The starting design is a 94-residue minibinder that rests its second and fourth helices against the PNT domain of bovine transcription factor ETV6.

Target sequence: ALRMEEDSIRLPAHLRLQPMFWSRDDVAQWLKWAENEFSLRPIDSNTFEMNGKALLLLTKEDFRYRSPHSGDVLYELLQHILKQR

Starting design: SDEIERIARAILSLPRASGDLRRRARLALDNRERYSPEHREKIVKLLRKVRRHLAVVEAQGEGGAPPEDLAALEEAAKELKDFLVPIHNAMPPQ

Predicted complex (target, then binder):
């Protein structure tokens, strides 16, 4: 889980718009970024074949189902990004 | 007098709505003008179901809602999510 004391997450510039406006390609790039930043196991680019408007509807359980190894981290990361905005 | 707007705002006004449920209501609200008439009709029905079950949970006071009332709310919220996901995924992100 993300540390409570982190003030911001340093996303690539093209991903700093609100997640609701992320395209399918933006979501895929976010997954790759997260993989590298948090040293996650390789995440298949088709794990979340959706845009941000759909991604934001998913629950933690949905993330765990789609990505058993990294789903919790991805969900919490997304919540942290949403909180910063 | 948009019915989606009215119901979504009612859900958002209730303090016991979970973060995930509040997000779904907000996303429906923010995208309400993009739904087809057919989709709007179903979304209104699903939002009403969520509001009804949320009102039951809200009425339970500080002691919390019985598990069956929480489960009914969770099921309604999931039904709404399952309907919205493919619709939203077909929208341009803009």
């Amino acid at each position: 889980a993300l540390r409570m004391e982190e003030d911001s997450i340093r996303l690539p510039a093209h991903l700093r718009l609100q997640p609701m406006f992320w395209s399918r390609d933006d979501v895929a790039q976010w997954l790759k970024w997260a993989e590298n930043e948090f040293s996650l196991r390789p995440i298949d680019s088709n794990t979340f074949e959706m845009n941000g408007k759909a991604l934001l509807l998913l629950t933690k359980e949905d993330f765990r189902y789609r990505s058993p190894h990294s789903g919790d981290v991805l969900y919490e990361l997304l919540q942290h990004i949403l909180k910063q905005r | 007098s948009d019915e989606i707007e009215r119901i979504a705002r009612a859900i958002l006004s209730l303090p016991r709505a979970s973060g995930d449920l509040r997000r779904r209501a907000r996303l429906a609200l923010d995208n309400r003008e993009r739904y087809s008439p057919e989709h709007r009709e179903k979304i209104v029905k699903l939002l009403r179901k969520v509001r009804r079950h949320l009102a039951v949970v809200e009425a339970q006071g500080e002691g919390g809602a019985p598990p069956e009332d929480l489960a009914a709310l969770e099921e309604a919220a999931k039904e709404l999510k399952d309907f919205l996901v493919p619709i939203h995924n077909a929208m341009p992100p803009q």

Binder R24, L27, K81, L84, V85 and H88 surround target L57. On one flank, binder D20 and R23 hydrogen-bond to target Y75 and Q79, respectively; on the other, the binder's tail meets target N51 and K53. Every structure and binding outcome described here is a computational prediction, not a measurement.

## Trial 1: V85I

V85I enlarges a helix 4 residue that touches target L57. Predicted affinity is slightly higher, and this variant becomes the incumbent. Isoleucine still touches only L57, perhaps filling the space beside it a little better.

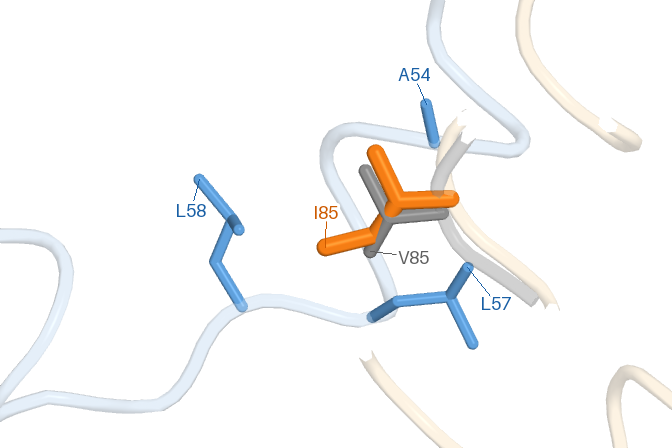
V85I beside target A54, L57 and L58, with the old side chain gray, the new one orange and target residues blue. Each close-up shows one of several predicted models, with close polar atoms joined by dashes; the text goes by what most predictions agree on, which may be fewer bonds.

## Trial 2: D20Q+R24I+Q94G

In helix 2, D20 contacts target T59 and Y75 and R24 lies against L57; the tail's Q94 touches target F21. Predicted binding is reduced, so the incumbent stays. Q20 adds hydrogen bonds to the target backbone, I24 keeps L57, and G94 trades F21 for a bond to K53. Binder L27 loses target M20, which may matter, but no single substitution can be blamed.

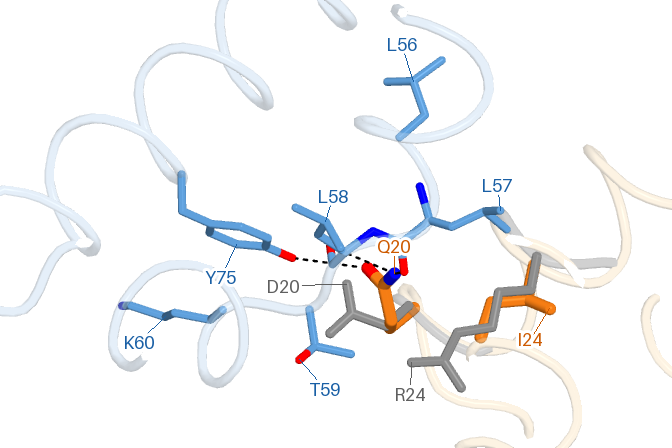
D20Q+R24I near target L57, L58, T59 and Y75.

## Trial 3: R23Q

R23, on helix 2, leans on target L56 and L82 and hydrogen-bonds to Q79. With glutamine, predicted affinity is far lower, and the binder cannot be placed reliably. A shorter polar side chain may cover those leucines poorly compared with arginine's long hydrocarbon stem.

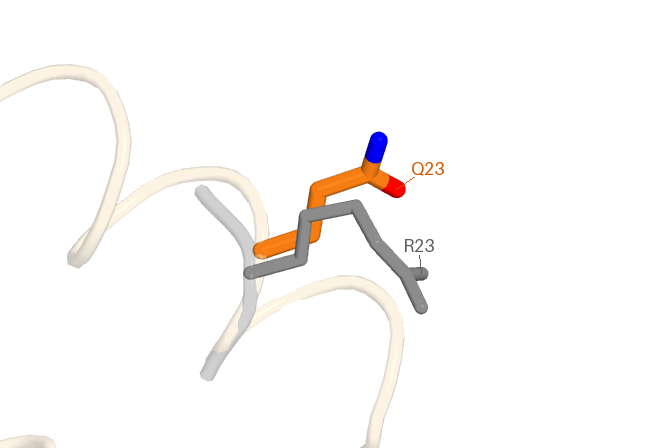
R23Q, with the old binder overlaid on the new pose and no target residue near enough to draw.

## Trial 4: D20V+N31W+E74H

Binder D20 hydrogen-bonds to target Y75, N31 touches K53, and helix 4's E74 sits near the like-charged target E61. Replacing all three greatly reduces predicted binding. V20 only grazes the target, W31 keeps K53, and H74 finds no lasting partner, while binder R23 loses its bond to Q79. The lost hydrogen bonds are a plausible cause, though the substitutions are not separated.

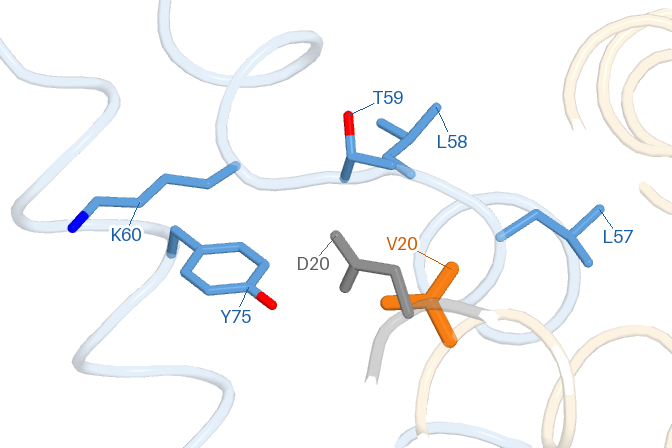
D20V beside target L57, T59 and Y75.

## Trial 5: L27I

L27 projects from helix 2 onto target M20, L56 and L57. Its isomer gives much lower predicted affinity, with no dependable binding arrangement. Since hydrophobicity hardly changes, shape is the likely problem: isoleucine branches closer to the backbone.

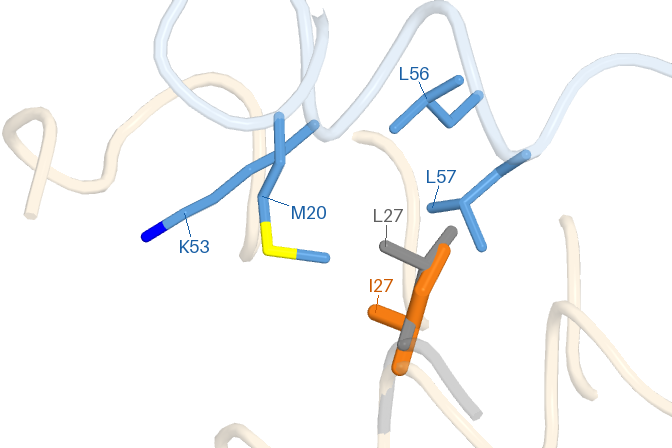
L27I among target M20, L56 and L57.

## Trial 6: P66D+I85F+H88L

Binder loop residue P66 has no stable target contact. In helix 4, I85 touches target L57, while H88 contacts K53, A54 and L57 and hydrogen-bonds to N51 and K53. Predicted binding is improved, and all three substitutions enter the incumbent.

F85 spans target M50, A54, L57 and L58. L88 still touches K53 and L57 and keeps its backbone bond to N51; D66 stays out of contact. The ring's wider hydrophobic coverage is an attractive explanation, but this trial does not isolate it.

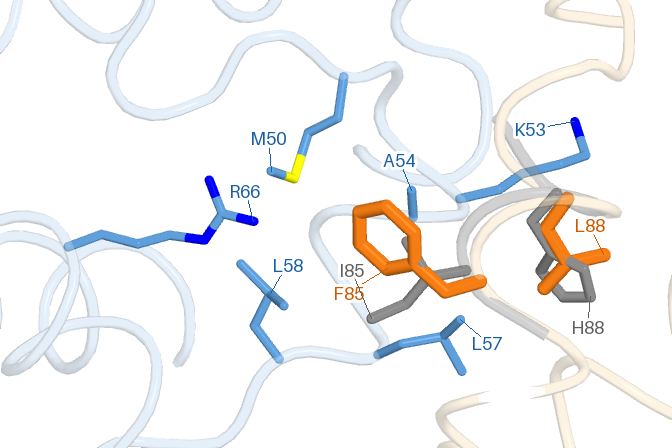
I85F+H88L against target M50, K53, A54, L57 and L58.

## Trial 7: D20K

D20K reverses the charge of the binder residue beside target T59 and Y75. Predicted affinity is far lower, and the modelled complex becomes uncertain. Repulsion from nearby target K60, or loss of the acceptor for Y75's hydroxyl, could be responsible.

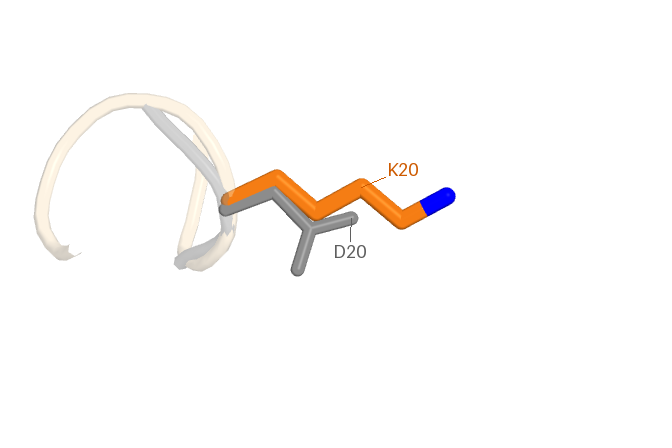
D20K, with the old binder superimposed on the new pose and no target residue within drawing range.

## Trial 8: L88M

Binder L88 lies against target K53 and L57 and bonds through its backbone to N51. Methionine reduces predicted binding, so leucine stays. M88 keeps the same partners, but binder D30 loses target M20 and N89 loses one bond to N51, while R23 gains contacts. These mixed changes offer no clear explanation; methionine's flexibility may carry a cost.

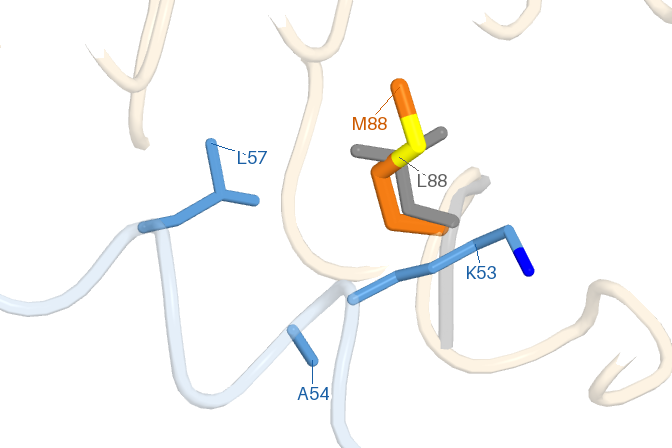
L88M beside target K53, A54 and L57.

## Trial 9: L84M+N89W+Q94Y

On helix 4, L84 touches target L57, and N89 touches M50 and A54 while bonding to N51; the tail's Q94 meets F21. Predicted binding is essentially unchanged, and the incumbent stands. M84 and Y94 keep their partners, while W89 exchanges the N51 bonds for one to target E49's backbone. These positions seem tolerant, although opposing effects could cancel.

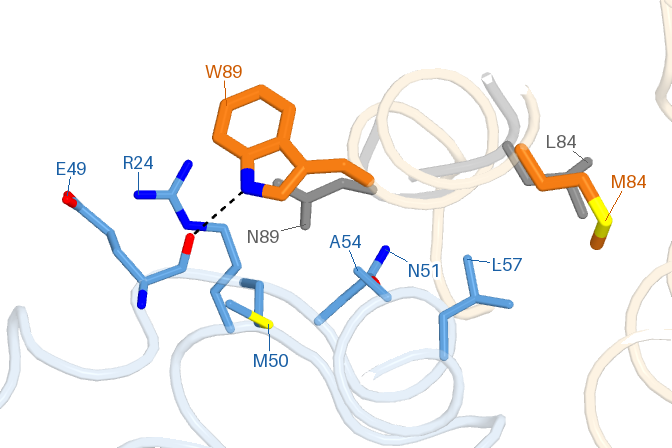
L84M+N89W near target E49, M50, N51, A54 and L57.

## Trial 10: R23L

The incumbent's R23 contacts target L56 and hydrogen-bonds to Q79. Leucine leaves predicted affinity about the same and is not adopted. L23 keeps L56 without the hydrogen bond. Taken with R23Q, this suggests that nonpolar contact matters more here than charge or the bond to Q79.

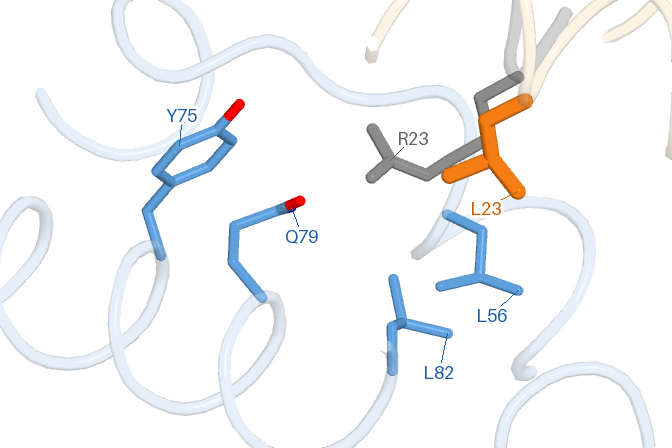
R23L with target L56, Y75, Q79 and L82.

## Trial 11: R24I

Binder R24, resting on target L57, now changes to isoleucine alone. Predicted affinity is higher, making this the incumbent. I24 retains L57, while binder D20 and R23 gain bonds to the target backbone at K60 and L56. A compact hydrophobic side chain probably suits L57 better and lets helix 2 settle. The setback in trial 2 therefore likely reflects the accompanying substitutions or the earlier background.

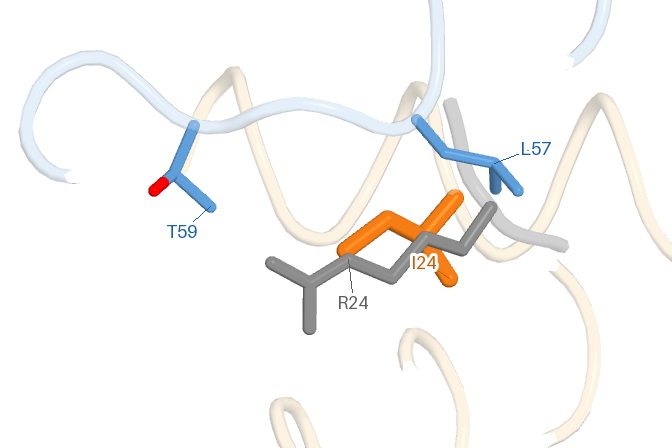
R24I next to target L57 and T59.

## Trial 12: K81N+L88D+N89L

All three positions lie on helix 4: K81 forms a salt bridge with target D62, L88 covers K53 and L57, and N89 bonds to N51. Predicted binding is sharply reduced, leaving no trustworthy pose to inspect. Losing the salt bridge, placing a charge against L57 and removing N89's polar side chain could each contribute.

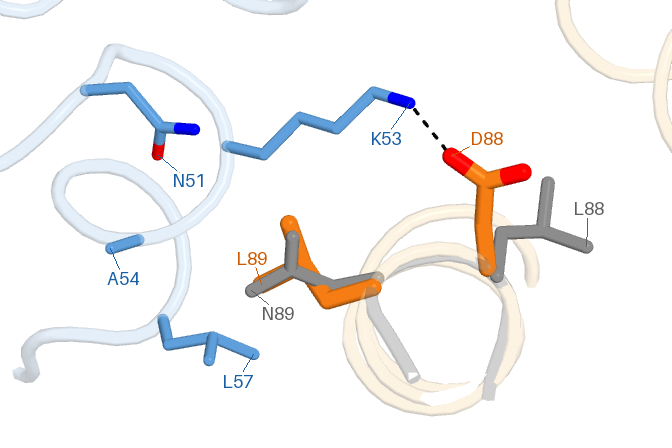
L88D+N89L near target N51, K53, A54 and L57, with the old binder overlaid on the new pose.

## Trial 13: A17V+F85I+P93E

Binder loop residue A17 has no persistent target contact, F85 covers the patch around target M50 and L58, and the tail's P93 meets S23 and K53. Predicted affinity is lower, and none is kept. V17 stays out of contact, I85 reaches only L57, and E93 touches target F21 and S23 without the backbone bond to K53. Lost aromatic coverage is a likely cause.

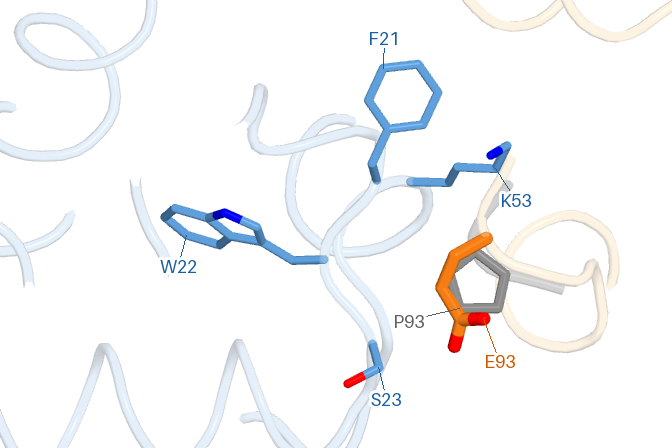
P93E near target F21, S23 and K53.

## Trial 14: P93E

Binder P93, which touches target S23 and bonds through its backbone to K53, is now replaced alone. Predicted binding is about unchanged, so proline remains. E93 keeps both contacts and adds target F21. This points toward F85I for the previous loss, though A17V or a combined effect is not excluded.

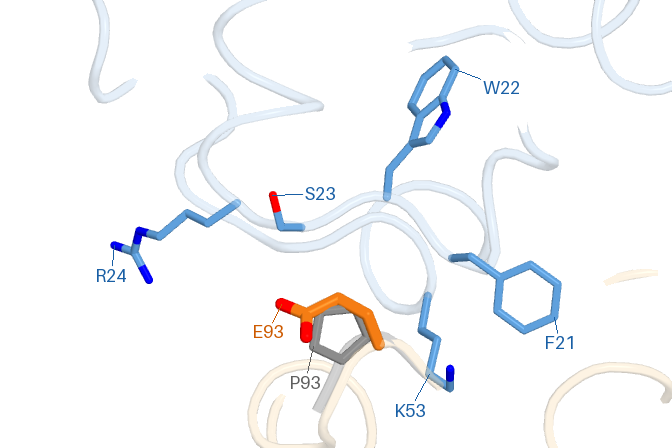
P93E alongside target F21, W22, S23 and K53.

## The final design and the target's preferences

The best design comes from trial 11 and carries R24I+P66D+V85F+H88L relative to the start. Its predicted affinity is far higher than the starting design's, and its interface is modelled with confidence.

Final design: SDEIERIARAILSLPRASGDLRRIARLALDNRERYSPEHREKIVKLLRKVRRHLAVVEAQGEGGADPEDLAALEEAAKELKDFLFPILNAMPPQ

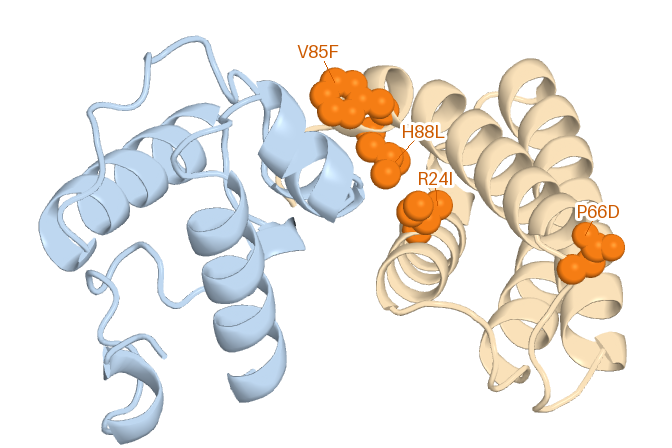
The final complex, with the target pale blue, the binder pale orange and side chains that differ from the start as orange spheres.

The predictions favor a hydrophobic collar around target L57: isoleucine at binder position 24, leucines at 27, 84 and 88, and phenylalanine at 85 reaching toward target M50 and L58. Binder position 23 appears to need nonpolar reach to target L56, from either arginine or leucine. At the rim, the favored design pairs binder D20 with target Y75, K81 with D62, and its C-terminal backbone with N51 and K53.

The predictions argue against lysine at binder position 20, glutamine at 23, isoleucine at 27 and methionine at 88. Valine at 20, aspartate at 88 and loss of the K81 salt bridge also warrant caution, although that evidence comes only from combined substitutions.